# Tuning a nanobody against a Neisseria DUF3617 family protein

The target was a DUF3617 family protein from Neisseria: MFKYILPVLALLAAPLAQSFEVKAGSWQFAHRISWQERESKKTDYVEGAEEMCVSRTAAADYAKAQATELQADGCRIEDAQENGDAAAFRAICENRLTFRMNYQKLSDSRIRVRQVVANPNGSDYVVEGEMQHQNDGAGQCSD

The starting nanobody was: QVQLQESGGGLVQPGGSLRLSCAASGTDIRSSFMGWYRQAPGKERELVASILPPDDISYAESVEGRFTISRDNVKNTLYLQMNSLKPEDTAMYYCRDIIISSWGQGTQVTVSS

Backbone model:
């Protein structure tokens, strides 16, 4: 006598994906862009820094905000994955550039960023660097 | 933060020329991916021209041969020389730092007789 034949259909409770939340405000992105020259095969690079302002809206899900900007530029977003500590996605764009974006929190104020940029009409690029939170920006960042 | 300020737009007749400028601060444009975009009324923004390190330049097919992107690394300024302008080139033109998706406020180009 079977008193507990449960329905086999278990509702799979997919864990809610945590957004890649970051601090709003002023950030600096210090980076290196490297590429291999097509003819010489020599690897070359430049280093730079970007001053950034992350709005409260973008801060709530920073990787999604970046992907949304690329969609507005005519890119298709693929393979998006994220949790609270890491995020990744690909963007296939109208200018034939393909972006593979990777973000990793090192701490509340430091984010490792890696962009692999495939350019079939020129050099491929790797952008590697860290975002460093500077201050809250006094709520000055706009979307 | 990165600030980009475009200038040089205006009204011009077909066949005319304009030179757009984008003064940048908070970034070194030689060490970033820089581009010019445009948006006509009712249309999506489109990439017009880009310059990637060291001087990897690309153009949209619709402007190739007529437009020239360049930069002055001393002034930290990006340029778009637009020749043989057509009514179809009428749009708001924007400068962009592509690495961090930073935009200027735009400058209007209107090509009409």
């Amino acid at each position: 006598m079977f008193k507990y034949i449960l329905p086999v259909l278990a509702l799979l409770a997919a864990p809610l994906a945590q957004s890649f939340e970051v601090k709003a405000g002023s950030w600096q992105f210090a980076h290196r862009i490297s590429w291999q020259e097509r003819e010489s095969k020599k690897t070359d690079y430049v280093e730079g820094a970007e001053e950034m302002c992350v709005s409260r809206t973008a801060a709530a899900d920073y990787a999604k905000a970046q992907a949304t900007e690329l969609q507005a530029d005519g890119c298709r977003i693929e393979d998006a994955q994220e949790n609270g500590d890491a995020a990744a996605f690909r963007a296939i764009c109208e200018n034939r550039l393909t972006f593979r974006m990777n973000y990793q929190k090192l701490s509340d104020s430091r984010i490792r960023v890696r962009q692999v940029v495939a350019n079939p009409n020129g050099s491929d690029y790797v952008v590697e660097g860290e975002m460093q939170h500077q201050n809250d920006g006094a709520g000055q960042c706009s979307d | 933060q990165v600030q980009l300020q475009e200038s040089g737009g205006g009204l011009v007749q077909p066949g005319g020329s304009l030179r757009l400028s984008c003064a940048a601060s908070g970034t070194d444009i030689r060490s970033s991916f820089m581009g010019w975009y445009r948006q006509a009324p009712g249309k999506e923004r489109e990439l017009v021209a880009s310059i990637l390190p060291p001087d990897d330049i690309s153009y949209a097919e619709s402007v190739e041969g007529r437009f020239t992107i360049s930069r002055d690394n001393v002034k930290n300024t990006l340029y778009l020389q637009m020749n043989s302008l057509k009514p179809e080139d009428t749009a708001m033109y924007y400068c962009r730092d592509i690495i961090i998706s930073s935009w200027g406020q735009g400058t209007q180009v209107t090509v009409s007789s």

Every structure here, like every gain, loss or tie in binding, was computed rather than measured.

## CDR1 and CDR2 around target Y125

With L to Y at position 52 of the binder (numbered sequentially along the chain), predicted binding weakened relative to the starting baseline. Both side chains lay against target Y125, so the larger ring found no new partner for CDR2. Meanwhile, binder I99 lost its backbone hydrogen bond to target Q115.

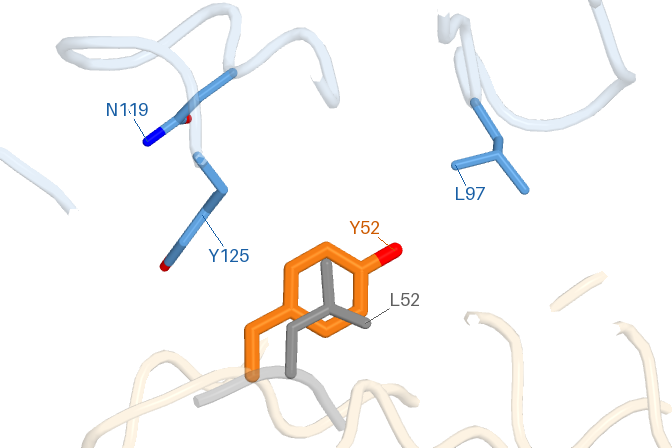
L to Y at position 52, with the old side chain gray, the new one orange, and target L97, N119 and Y125 blue. Only one of the repeated predictions is pictured each time, with dashes for its possible hydrogen bonds; the description keeps to bonds found in a majority of the models.

Computed for F to S at position 33: much weaker binding. This CDR1 phenylalanine had nestled among target I33, V117, Y125 and V127, whereas serine only grazed target I33. The binder shifted and lost its hydrogen bonds to target E51, suggesting that a small polar residue could not anchor it on this hydrophobic patch.

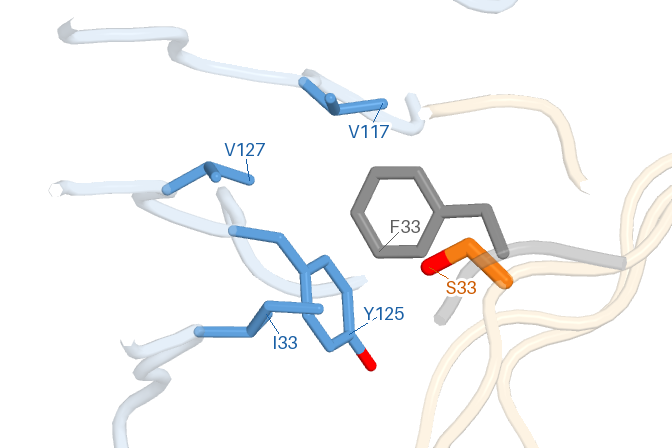
F to S at position 33, beside target I33, V117, Y125 and V127.

R to S at position 30 and P to K at position 53 together made predicted binding much weaker. Binder R30 had only brushed target V46, but P53 had fitted against target I33, W35, V46 and Y125, with a backbone hydrogen bond to the tyrosine. In a shifted pose, serine made no lasting contact and lysine kept only the packing with W35 and Y125. The proline was the likelier loss, though this round did not separate the two.

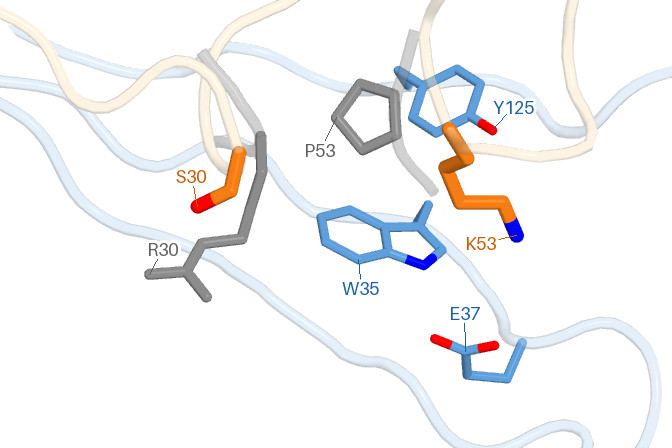
R to S at position 30 and P to K at position 53, near target W35, E37 and Y125, with the old binder overlaid on the new pose.

## CDR2 and CDR3

The binder bearing L to P at position 52 and D to G at position 97 was predicted to stick far worse than the baseline. Proline still met target Y125, and glycine removed a negative charge near target E50. That relief might have helped, but binder F33 and I99 both lost hydrophobic contacts. Either mutation could have distorted its loop, since proline restricts a backbone and glycine loosens it.

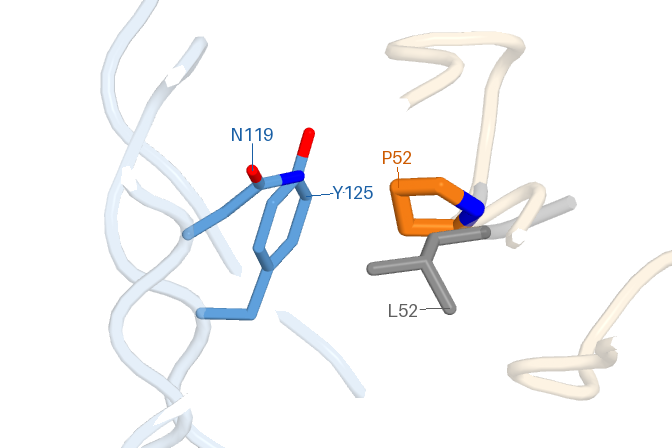
L to P at position 52, beside target N119 and Y125.

S to D at position 101 rendered the binder far less potent in modelled binding. The CDR3 serine had hydrogen-bonded to target E69, which an aspartate would plausibly repel. No reliable pose emerged for the mutant, so its contacts could not confirm this.

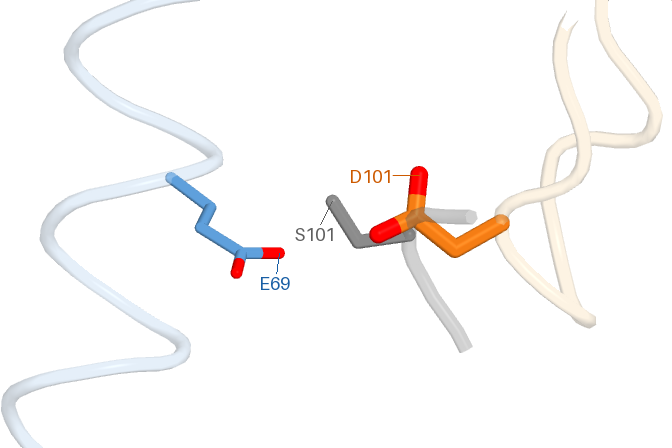
S to D at position 101, with target E69.

D to E at position 56 counted as a neutral mutation for predicted binding, and the baseline stayed. Aspartate had hydrogen-bonded to target N119 and Y125, while the longer glutamate only skimmed them and target R38. The lost bonds did not explain the tie, though keeping a negative charge near R38 may have helped.

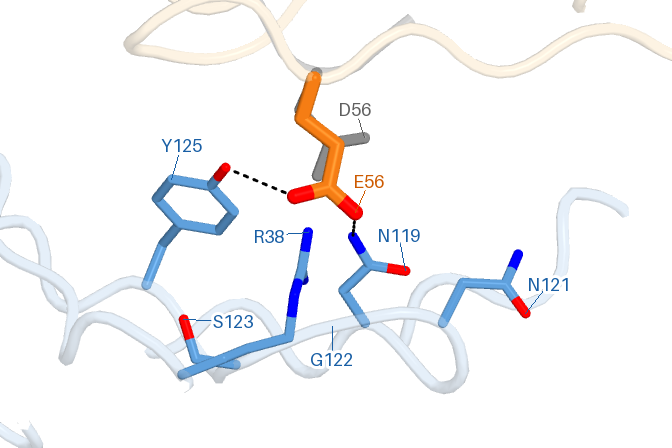
D to E at position 56, near target R38, N119, N121 and Y125.

With L to N at position 52, predicted binding weakened sharply. Asparagine still rested on target Y125, and the bond from binder I99 to target Q115 disappeared. That bond had also vanished in the preceding neutral round, so the likelier cause was a polar amide replacing hydrophobic surface.

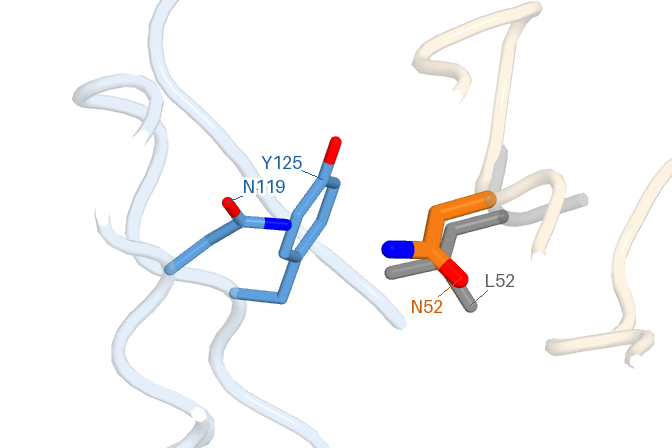
L to N at position 52, beside target N119 and Y125.

## The target's strands and their bordering loops

Computed for F to I at position 33 with I to V at position 99: tighter binding. The new isoleucine kept only target V117 from the phenylalanine's partners. At position 99, packing moved from target F29 and I33 to F29 and V127, and the bond to Q115 dropped out. Two smaller hydrophobic residues may have seated better together, but the contacts gave no clear reason, and neither could be credited alone. Both entered the baseline.

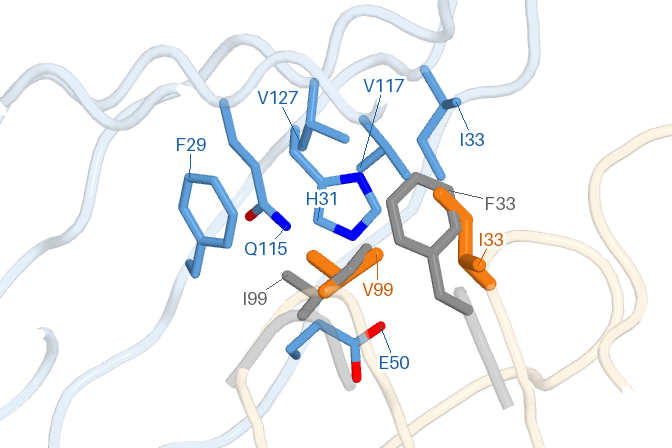
F to I at position 33 and I to V at position 99, among target F29, I33, Q115, V117 and V127.

D to A at position 56 made predicted binding weaker than this new baseline. Alanine could not replace the aspartate's hydrogen bond to target Y125, and a salt bridge from binder R45 to target D73 also went. Given that glutamate had been tolerated, the acidic group probably mattered more than any one bond.

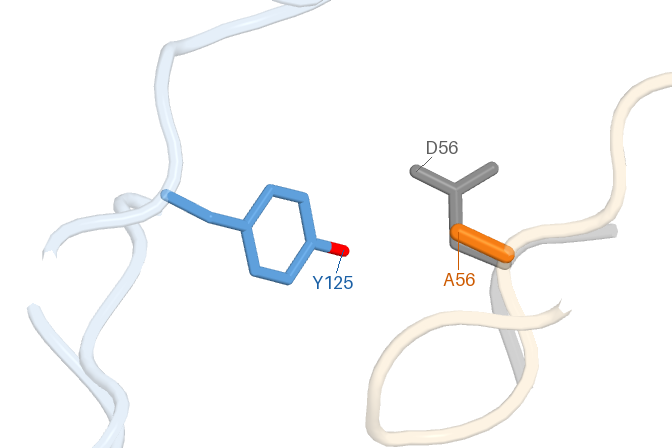
D to A at position 56, beside target Y125.

The binder bearing S to G at position 31 and I to Y at position 98 was expected to hold the target far worse than the baseline. Glycine gave up the serine's hydrogen bond to the backbone of target E47, while tyrosine leaned on target F99 as isoleucine had. The pose moved, breaking bonds to target E50 and E51. A looser CDR1 or a bulkier CDR3 could have been responsible.

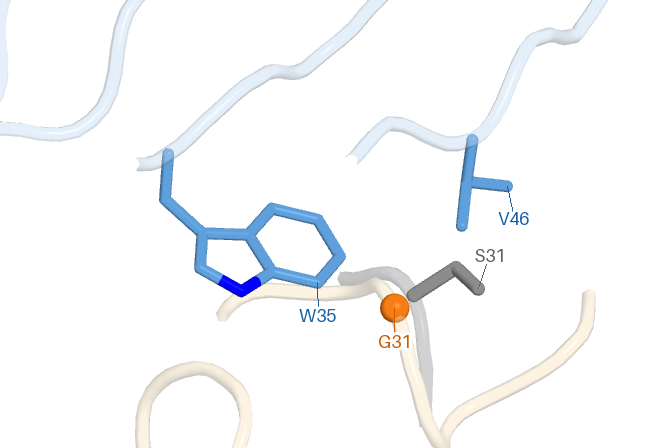
S to G at position 31, near target W35 and V46, with the old binder overlaid on the new pose.

L to W at position 52 rendered the binder more potent in predicted binding, and tryptophan joined the baseline. Where leucine had met only target Y125, the indole spread across L97, V117, N119, P120 and Y125. A broad, mostly nonpolar ring apparently suited this site. Tyrosine's earlier setback may have reflected its hydroxyl, or the different binder residues then at positions 33 and 99.

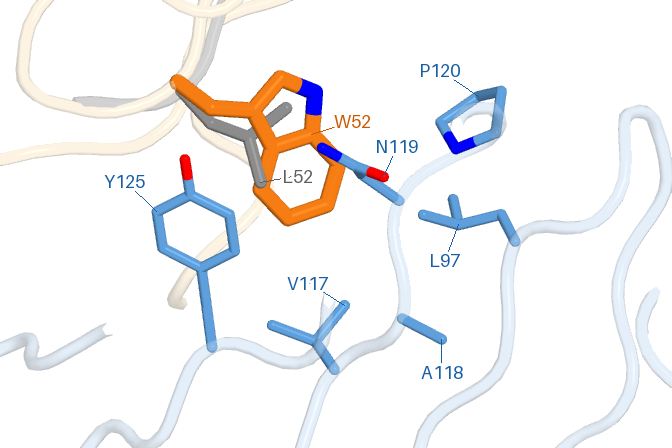
L to W at position 52, among target L97, V117, N119, P120 and Y125.

I to L at position 33 amounted to a neutral change in computed binding and was not kept. Isoleucine in this baseline touched target I33, and leucine added V117 and Y125. The extra contacts brought no advantage, suggesting that either medium-sized hydrophobic side chain sufficed.

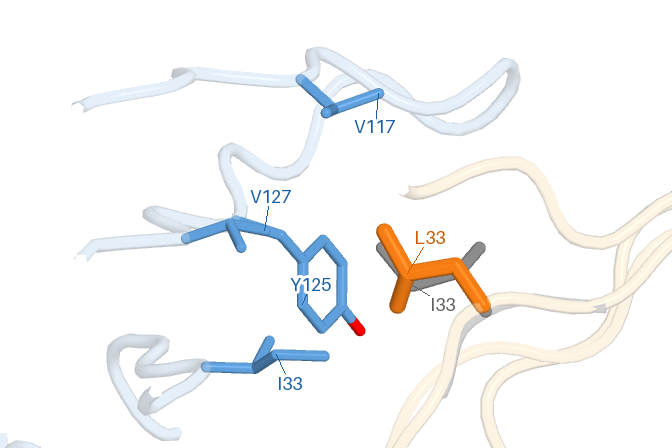
I to L at position 33, beside target I33, V117, Y125 and V127.

With W to F at position 52, predicted binding held steady. Phenylalanine retained all the tryptophan's partners except target P120, and binder S58 gained a hydrogen bond to target N121. A plain aromatic ring thus seemed enough, although tryptophan stayed in the baseline.

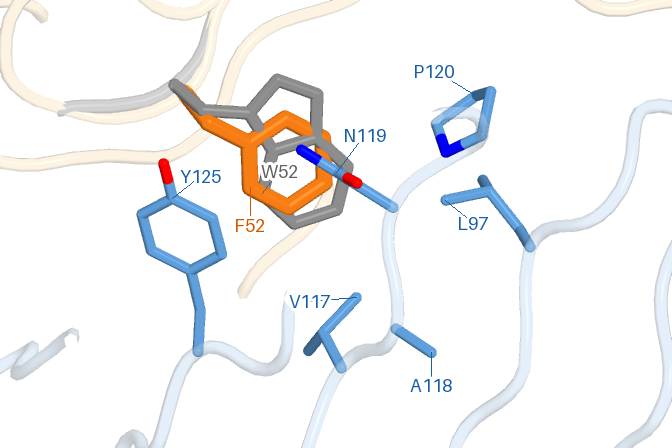
W to F at position 52, among target L97, V117, N119, P120 and Y125.

## Around target W35 and the strand from V46 to C53

Computed for S to Q at position 31 with D to Y at position 56: weaker binding. Glutamine stayed against target V46 but lost the serine's bond to E47. In this baseline, binder D56 had formed a salt bridge with target R38 and hydrogen bonds to N119 and N121, all of which tyrosine exchanged for a glancing touch on target Y125. Either polar loss could have caused the decline.

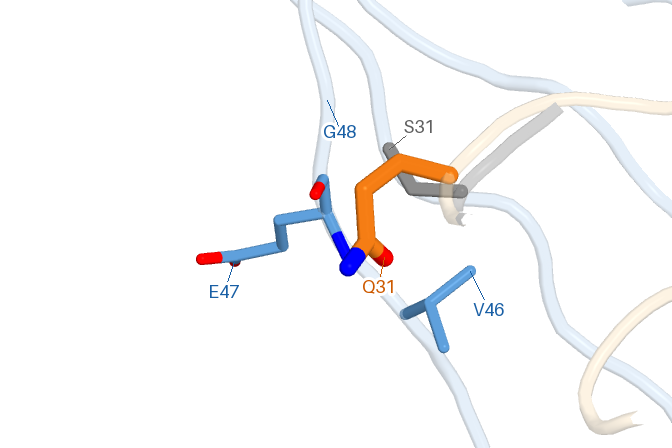
S to Q at position 31, beside target V46, E47 and G48.

G to S at position 26 and I to Y at position 100 together made modelled binding much weaker. Glycine's backbone had paired with that of target E51, whereas serine found no stable partner. Isoleucine had sat against target E50 and M52, but tyrosine scarcely reached target I33 and E50. The binder shifted and its Q1 came away from the strand, so one or both larger residues probably fitted poorly there.

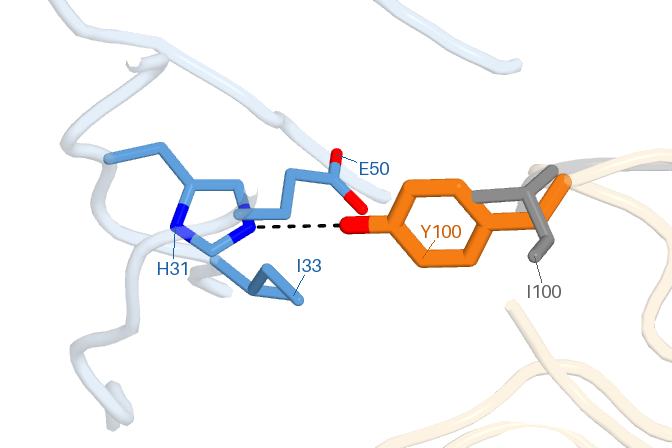
I to Y at position 100, near target H31, I33 and E50, with the old binder overlaid on the new pose.

The binder bearing S to R at position 32 was predicted to stick far worse than the baseline. Arginine replaced the serine's hydrogen bond to target E50 with a salt bridge and also bonded to target H31. However, binder Q1 lost its packing against target M52 and C53, and binder V2 lost its backbone pairing with E51. Making room for the long side chain seemingly cost more than the charge pair returned.

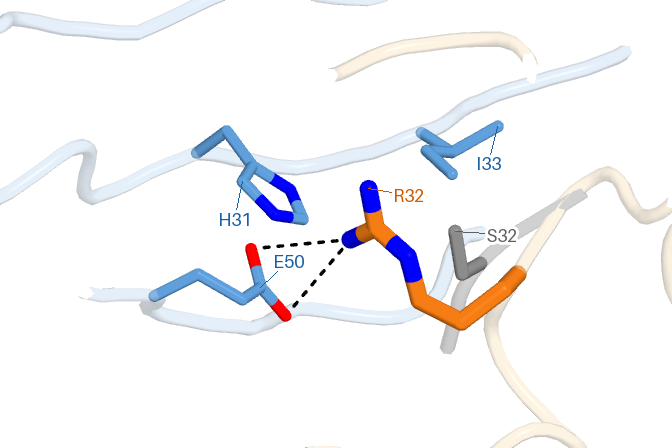
S to R at position 32, beside target H31, I33 and E50.

P to R at position 53 was a large downgrade to predicted binding. Arginine still met target W35 and Y125 but lost I33, V46 and the backbone bond to Y125, and the shifted pose detached binder Q1. This echoed the lysine round without a second mutation, suggesting that the site favored a compact, rigid ring over a long, charged chain.

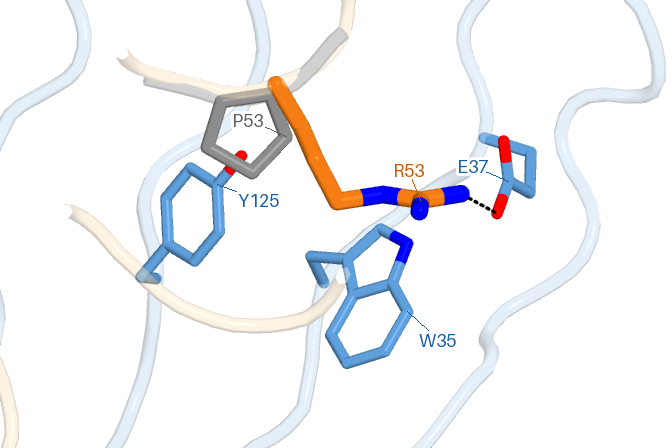
P to R at position 53, near target W35, E37 and Y125, with the old binder overlaid on the new pose.

## The interface as a whole

The best design carried F to I at position 33, L to W at position 52 and I to V at position 99. It was predicted to bind far better than the start, with a confidently modelled interface.

Its sequence was: QVQLQESGGGLVQPGGSLRLSCAASGTDIRSSIMGWYRQAPGKERELVASIWPPDDISYAESVEGRFTISRDNVKNTLYLQMNSLKPEDTAMYYCRDIVISSWGQGTQVTVSS

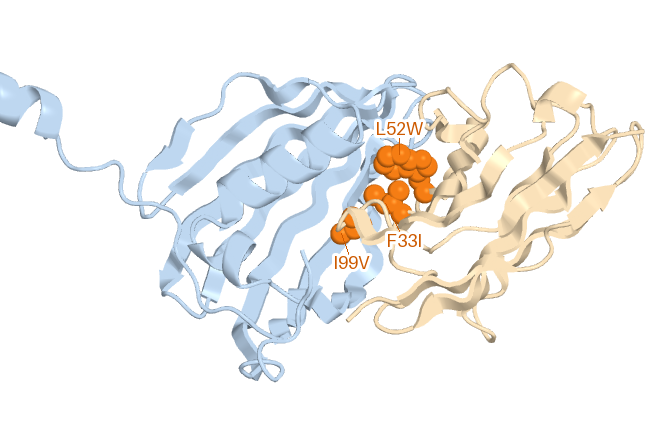
The final complex, with the target pale blue, the binder pale orange and the mutated side chains as orange spheres.

The predictions favored a hydrophobic center on the binder: W or F at position 52 spanning target L97, V117 and Y125, and proline at 53 against target W35 and V46. Medium aliphatic residues completed it, with I or L at binder position 33 alongside V99 and I100. Around this center they favored an acidic residue at 56 near target R38, serines at 31 and 32 bonding to target E47 and E50, and undisturbed backbone bonds from binder Q1, V2 and G26 to target E51. Binder R96, S101 and W103 gathered around target D73 in the final model.

The predictions disfavored small polar residues at 33 or 52, long basic ones at 32 or 53, and aspartate at 101. Several of the largest computed losses shared one warning sign: the binder's N-terminus lost contacts with the strand carrying target E51, even when new contacts formed elsewhere.